# A nanobody against a Sel1 repeat protein

Our target is a Sel1 repeat protein from Methanomassiliicoccales: MAAEDGFMKSQYTVANCYAHGRGTKRNFKKALELHKELADKGYIKSMLYVGEAYYNGDGAPTDAAEGVKYLRMGAEKEDALCEYYMGDAYTAGRGVEKDPRKAEQWYKRAASHGHILSRKILDAKGVAYGGSDAESPFESFLRKAKSGDAQSMYIVGRYYEDGIGIDADIDQAKVWYGSAAKKGNEAAKRALADIRAREQK

Our starting nanobody, numbered sequentially along its chain: QVQLVESGGGLVQAGGSLRLSCAASGITFRYYIMAWYRQDPGKQRALVARIYGPAVTEYDDSVKGRFTISRDNAKNTVHLQMNSLKPEDTAVYYCNADNPDRNLNYWGQGTQVTVSS

The two are predicted to dock like this:
Amino acid sequence: MAAEDGFMKSQYTVANCYAHGRGTKRNFKKALELHKELADKGYIKSMLYVGEAYYNGDGAPTDAAEGVKYLRMGAEKEDALCEYYMGDAYTAGRGVEKDPRKAEQWYKRAASHGHILSRKILDAKGVAYGGSDAESPFESFLRKAKSGDAQSMYIVGRYYEDGIGIDADIDQAKVWYGSAAKKGNEAAKRALADIRAREQK
Amino acid sequence: QVQLVESGGGLVQAGGSLRLSCAASGITFRYYIMAWYRQDPGKQRALVARIYGPAVTEYDDSVKGRFTISRDNAKNTVHLQMNSLKPEDTAVYYCNADNPDRNLNYWGQGTQVTVSS
């Protein structure tokens, strides 16, 4: 529900204020408590926070197994940073038993979801991450942009403008920037204005 | 505020060893590709070694078998073990941190390595 999502986003902001001492004295214990509540309700950004907090001992004693529990929750929801963390956890044996095969599977998932460091790890090992059906970063953002994600529309516009993963096409860039701008994306509005200013010569 | 602080440089005889260290602060270290570059006077910085994750490494051909890059994500440090040093390894060595997912790139101030004949 839209009201519930707005409430969780506000609570996420409050939790981060405690984590960073913004408008209050820094309090890692309180920050962790609030982020755990949000993570347990399914808020993915808080799952990442809680996982990192347990790895670092921020607000609780270091507990890699508890950290992995929350990172896995986010990874199972296809969050690319959580998937990367699971890959790293299995590589190092932190909170899980070391398992290079599981690490590779998690790196492949992160890479297919656009995580560039995971792609570079796999490339350096000579490992394909999904064979012939693996998505490039361009294809991944294009799919999300076609589903209505304004930030992905902006990124696809950047790829067309700069020729990243696709032949450069300024007309397509303007189309995608326009779509993102209609949804309120401010970076897209600026990018579109900059293109139009260059073209008026 | 991001800082990369190199240490461990100095003067060493040919055939000797040095260990460079780089301490990082102000970044989420495990999200970064860490690297060592070196710069001869009047030239551009050249890659020496890169480490993508705990075990995935890449080396310039001139240092393969002699240099080893490693990282400690718990301590936010990256190291370069330099063995069998040659006079041509004389350079300023720079620590580099690159987050390709965020297009963020940072450099240390460098540490001098001098290898005498």

Every structure here is a computer model, and every effect on binding is a prediction from scoring those models, not a measurement.

## CDR1 and CDR2 against the helices

We begin with R30W+Y31I+I33Y, which is predicted to be severely deleterious. In the starting design, our reference, these CDR1 positions are all engaged: Arg30 forms a salt bridge with target Asp88, Tyr31 hydrogen-bonds to target Glu52, and Ile33 rests against target Leu117 and Lys120. The variant has no reliable placement, so we cannot see which change matters.

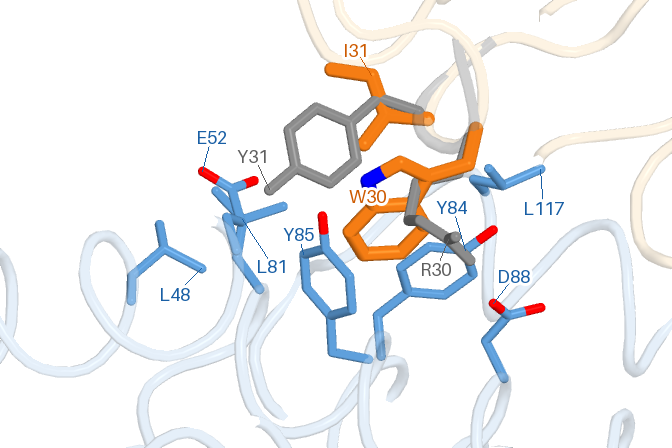
R30W and Y31I, overlaid on the earlier pose near target Glu52, Tyr85 and Asp88, with old side chains gray, new ones orange and target residues blue. Dashes in these pictures mark polar contacts in a single prediction; the text counts only contacts that most of the models share.

R30F+Y32I+Y52I is also far inferior by the score. Binder Tyr32 has no lasting contact to lose, but Arg30 gives up its charge, and CDR2 loses the Tyr52 ring that covers target Leu117, Lys120, Ile121 and Ala124. Again the docking is uncertain and the blame cannot be divided.

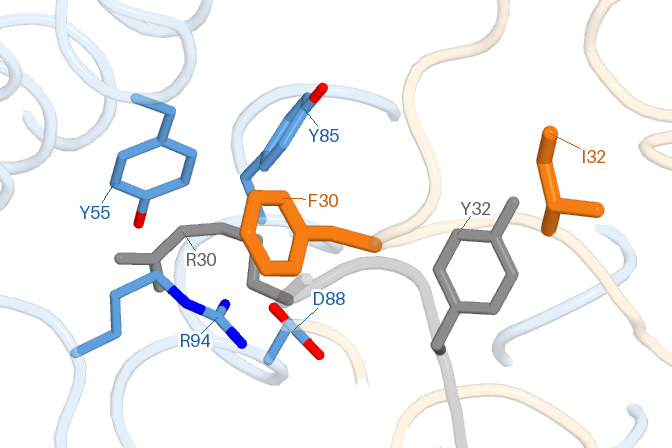
R30F and Y32I beside target Tyr55, Tyr85, Asp88 and Arg94.

## Around target His115 and Leu117

Now take D101Q, a CDR3 mutation computed to be highly unfavorable. Binder Asp101 hydrogen-bonds to target His115 and to the backbone of Ile116 and Leu117, where a helix begins. Exposed backbone amides at the start of a helix suit a short, negative side chain. Glutamine is longer and neutral, which may be why the complex no longer settles.

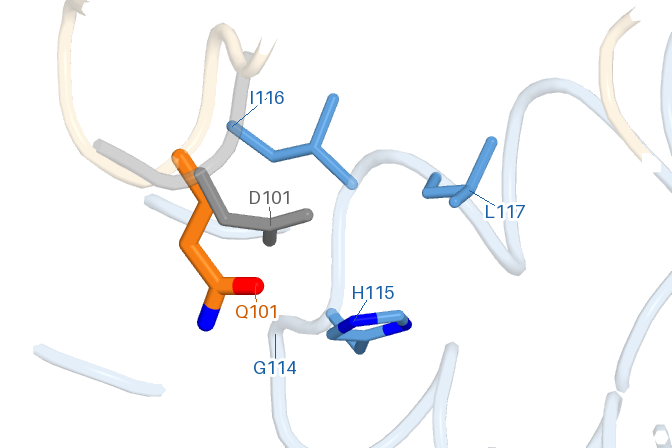
D101Q overlaid on the earlier pose, by target His115, Ile116 and Leu117.

I33W+Y52F+P100G is predicted to be very harmful. The original residues, one from each binder loop, all converge on target Leu117 and Lys120. We have added bulk, removed a hydroxyl and swapped rigid proline for flexible glycine; any of these might explain the lack of a dependable pose.

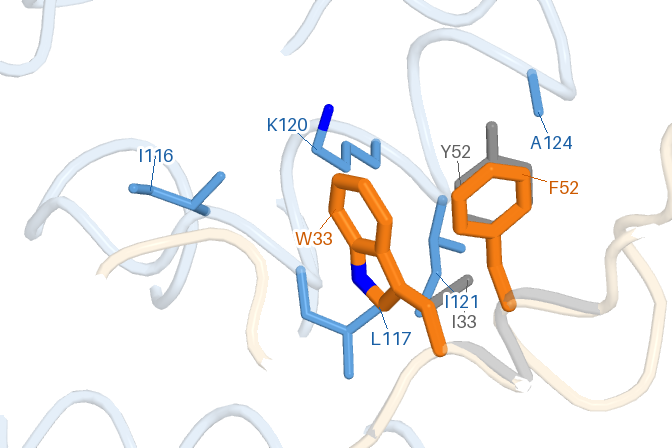
Y52F and I33W overlaid on the earlier pose, facing target Leu117, Lys120 and Ile121.

With Y31K+V56I+P100V, the prediction is again strongly deleterious. Binder Tyr31 lies on target Leu81 and Tyr85, Val56 on Ile121 and Lys125, and Pro100 on Ile116, Leu117 and Lys120. Lysine could in principle pair with target Glu52, but the model is too uncertain to judge it apart from its companions.

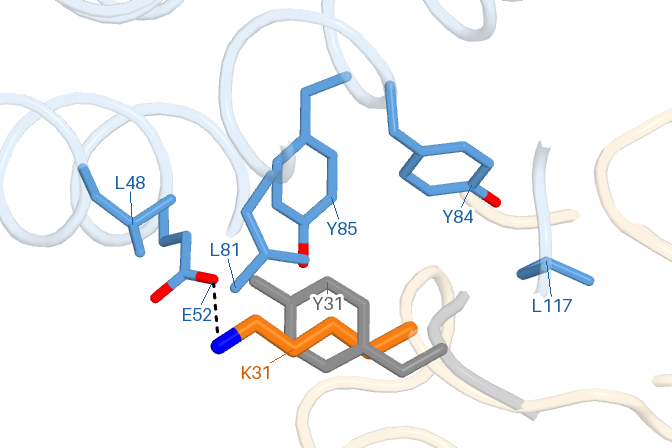
Y31K near target Glu52, Leu81 and Tyr85.

What about D101S? It is far inferior by the score, with no convincing docked structure. Serine is small and can hydrogen-bond, but it probably lacks the reach and charge with which aspartate holds target His115 and the neighboring backbone.

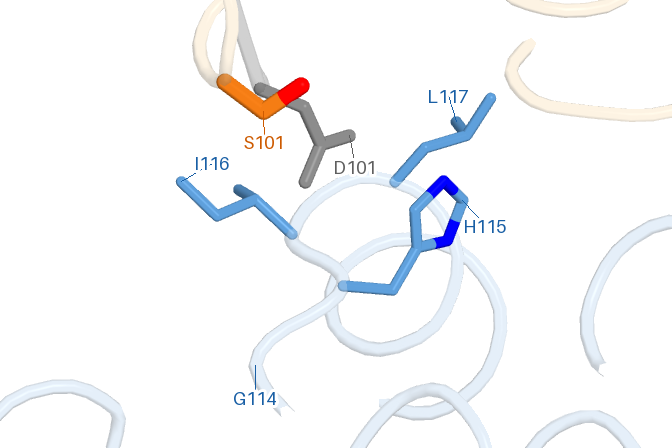
D101S overlaid on the earlier pose, next to target His115, Ile116 and Leu117.

I33F is computed to be very unfavorable on its own. Phenylalanine is hydrophobic, like the isoleucine that touches target Leu117 and Lys120, yet the binder loses its defined position. I infer that there is too little room for a ring, which also fits the tyrosine and tryptophan variants.

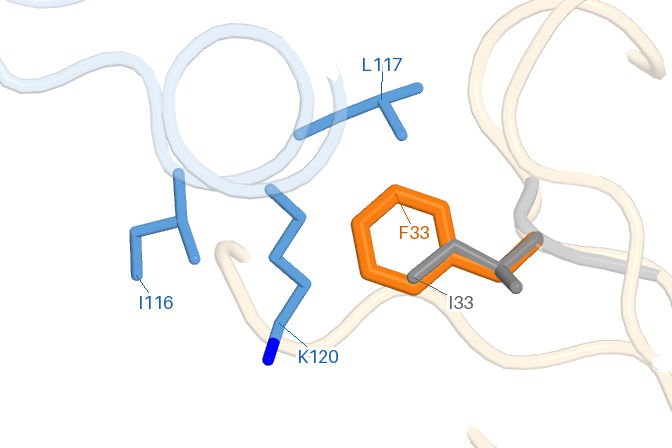
I33F overlaid on the earlier pose, opposite target Ile116, Leu117 and Lys120.

Next, R30K+Y52L+D101Y is predicted to be severely harmful, and it yields no trustworthy complex. Lysine keeps the charge facing target Asp88, and leucine keeps a hydrophobic group facing Ile121. Losing binder Asp101 is a plausible culprit, given the single mutations, though this variant does not isolate it.

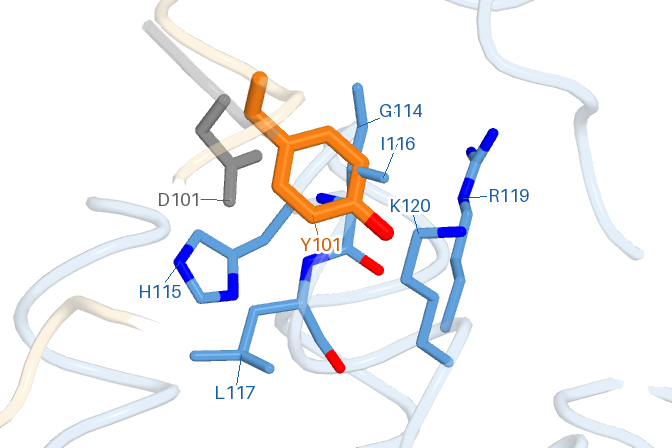
D101Y overlaid on the earlier pose, among target His115, Ile116, Leu117 and Lys120.

## From target Tyr107 to Lys120

G53N, in CDR2, is predicted to be beneficial. Glycine makes no steady contact here, whereas asparagine reaches target Tyr107 with a hydrogen bond. The binder shifts, and its Pro54 stops leaning on target Thr91, but the new polar contact seems to outweigh that loss. This variant becomes the reference.

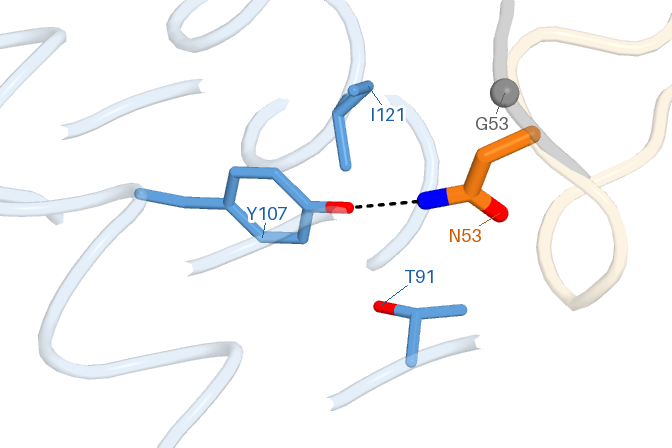
G53N with target Thr91, Tyr107 and Ile121.

On that background, D101W is far inferior by the score. Tryptophan cannot reproduce the way a carboxylate accepts hydrogen bonds from the target backbone at Ile116 and Leu117, and its bulk may compound the problem. No clear pose emerges.

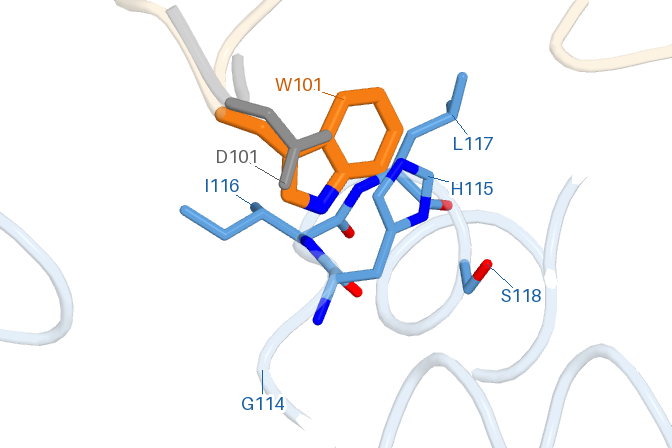
D101W overlaid on the earlier pose, near target His115, Ile116 and Leu117.

For T28V+I33W+P100D, the computed effect is highly unfavorable, and the binder's placement is unresolved. Binder Thr28 only grazes target Glu52, so there is little to lose there. The likelier troubles are another ring at position 33 and a charge replacing Pro100 against hydrophobic target Ile116 and Leu117.

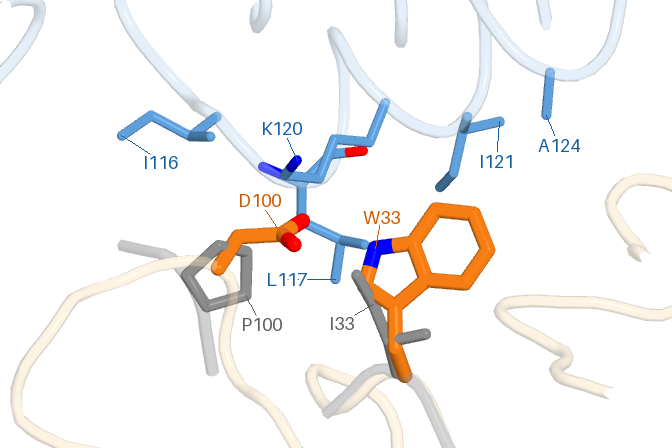
P100D and I33W overlaid on the earlier pose, against target Ile116, Leu117 and Lys120.

## Target Glu52, Asp88 and their neighbors

Y31R is predicted to be strongly beneficial. Binder Tyr31 hydrogen-bonds to target Glu52 and nestles against Leu81, Tyr84 and Tyr85. Arginine turns that hydrogen bond into a salt bridge, keeps the Leu81 contact and hydrogen-bonds to Tyr85. Its long stem and charged tip appear well matched to an acid surrounded by hydrophobic groups.

Notice that CDR3 responds too: the backbone of binder Pro100 now bonds to target Tyr154 and Arg158, and that of Arg102 to target Arg190. We carry Y31R into the reference alongside G53N.

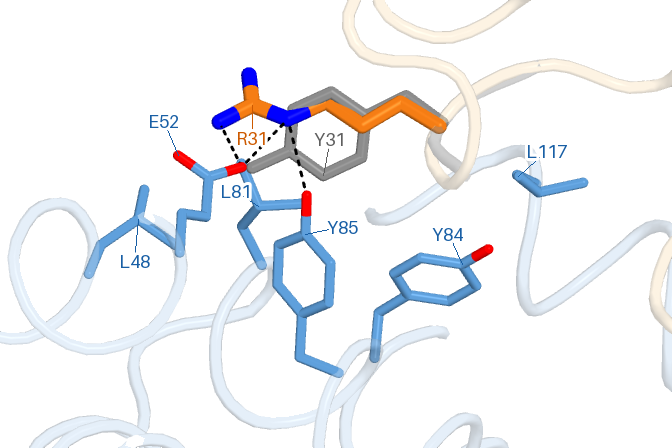
Y31R with the old binder overlaid on the new pose, near target Glu52, Leu81 and Tyr85.

T28R+Y52L+A55V is predicted to be roughly neutral. Binder Arg28 turns a glancing contact with target Glu52 into a salt bridge, Val55 sits more fully on Thr91, and Asn53 meets Ile121. Leu52 picks up target Leu117 but gives up Ala124. Gains and losses may cancel, and we keep the existing reference.

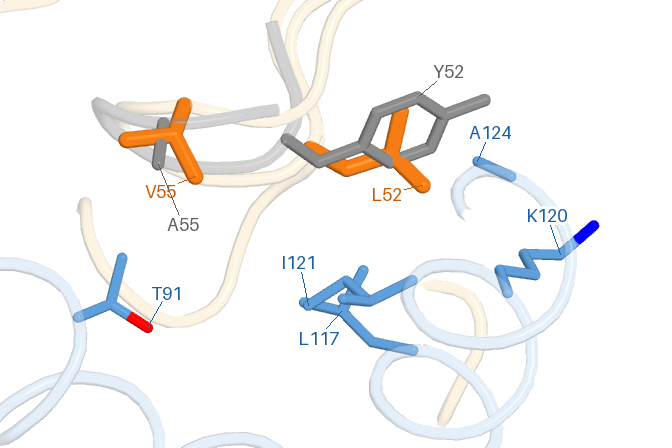
Y52L and A55V beside target Thr91, Leu117, Ile121 and Ala124.

R30Y+P54T+N103G is computed to be very unfavorable. Binder Pro54 has no stable contact, though it may shape its loop. Asn103, however, now lies along target Ala187, Arg190 and Ala191 and hydrogen-bonds to Asp194, and glycine removes that side chain. Meanwhile a ring replaces Arg30, the partner of target Asp88. Without a credible pose, we cannot separate these effects.

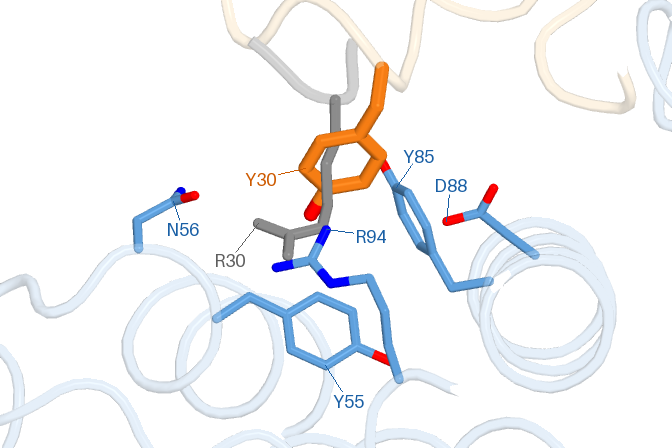
R30Y near target Tyr55, Tyr85, Asp88 and Arg94.

Then comes T28R+R30V+R102E, which is superior by the score. Where Thr28 only brushes the surface, binder Arg28 forms salt bridges with target Glu52 and Asp58. Val30 gives up the Asp88 salt bridge but keeps the backbone hydrogen bond to target Tyr84 and fits against Tyr84, Tyr85 and Asp88. Framework Asn73 now hydrogen-bonds to that aspartate.

Look at the charges, too. Binder Arg30 and Arg102 sit near target Arg94 and Arg190, so replacing them may relieve repulsion, although Glu102 finds no steady partner. There are costs, including the hydrogen bonds from binder Arg31 to target Tyr85 and from Pro100 to Tyr154. The credit belongs to the combination, which joins the reference.

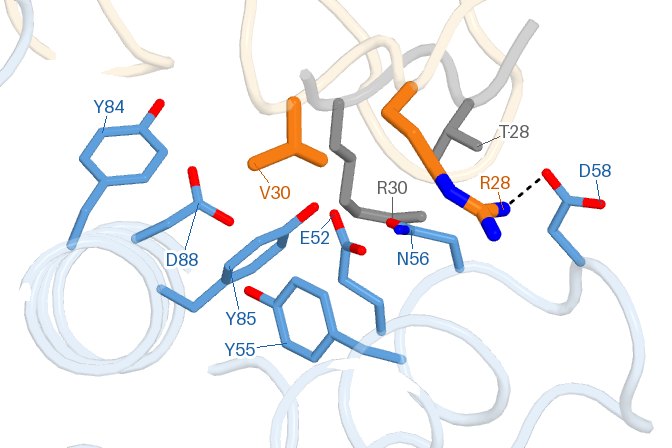
R30V and T28R with target Glu52, Asp58, Tyr84, Tyr85 and Asp88.

## CDR2 and CDR3 across the target face

Y52R+P54A+Y106L is predicted to be severely deleterious. Binder Tyr52 spans the target helix from Leu117 to Ala124; arginine keeps Ile121 but turns toward Asp88 for a salt bridge, with hydrogen bonds to Tyr84 and Tyr107. Ala54 settles onto target Asp88, and position 106 stays out of contact. The pose moves, and binder Val30 loses target Tyr84 and Tyr85. The new polar contacts apparently fail to repay the lost packing.

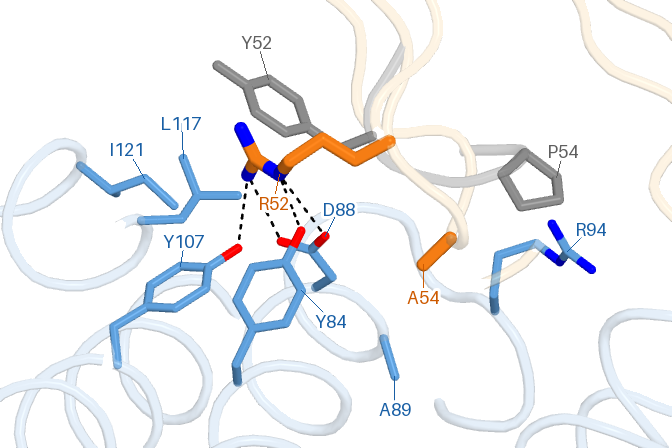
Y52R and P54A with the old binder overlaid on the new pose, near target Tyr84, Asp88, Tyr107 and Ile121.

P100W+D101S+N103D is predicted to be harmful. Compared with proline, binder Trp100 leaves target Leu117 but extends to Arg158, Asp162 and Ile164. Asp103 trades contact with target Arg158 for a hydrogen bond to Gln151. Ser101 merely skims target His115, and the hydrogen bonds made by aspartate are gone. That loss is my leading suspect, and the reference stands.

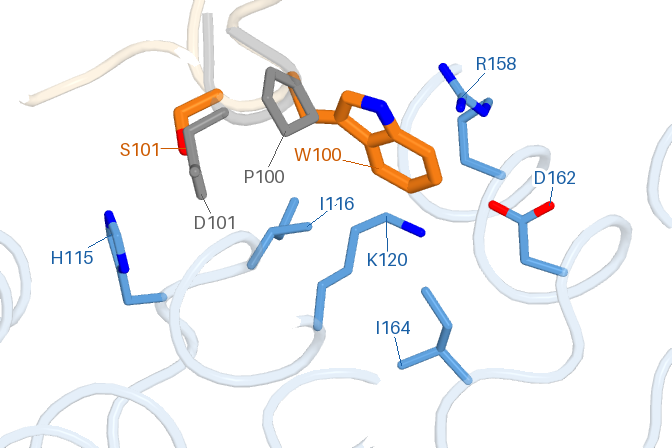
P100W and D101S with the old binder overlaid on the new pose, near target His115, Ile116, Arg158 and Asp162.

## What this target wants

The best design carries T28R+R30V+Y31R+G53N+R102E. It is far superior to the start by the score, and its interface is modelled with confidence.

Here is its sequence: QVQLVESGGGLVQAGGSLRLSCAASGIRFVRYIMAWYRQDPGKQRALVARIYNPAVTEYDDSVKGRFTISRDNAKNTVHLQMNSLKPEDTAVYYCNADNPDENLNYWGQGTQVTVSS

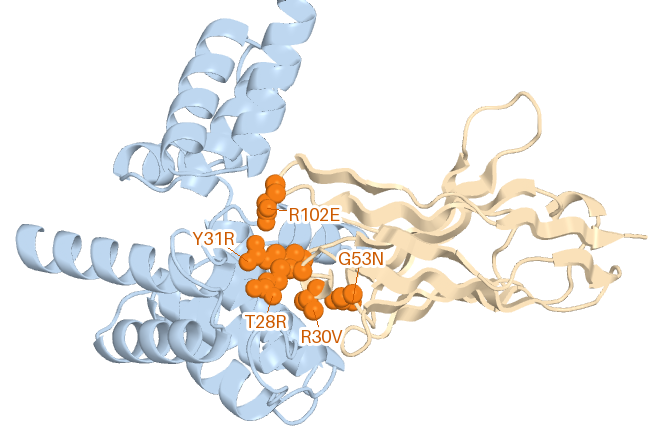
The whole final complex, with the target pale blue, the binder pale orange and side chains that differ from the start as orange spheres.

The predictions favor positive charge facing target Glu52 and Asp58, supplied by binder Arg31 and, with less direct evidence, Arg28. They favor asparagine at 53 to reach target Tyr107. Above all, they favor keeping aspartate at 101 against target His115 and the adjoining backbone, since every variant that replaces it fares worse.

Between these polar anchors, the models prefer closely fitting hydrophobic groups: Val30 on target Tyr84 and Tyr85, Ile33 on Leu117, and Tyr52 and Pro100 along the helix that carries Lys120. Leucine at 52 is tolerated in one combination.

What should we avoid? The predictions argue against rings at binder position 33 and, more tentatively because those mutations never come alone, against rings at 30, arginine at 52 and replacing Pro100. Positive charges next to target Arg94 and Arg190 also seem best left out.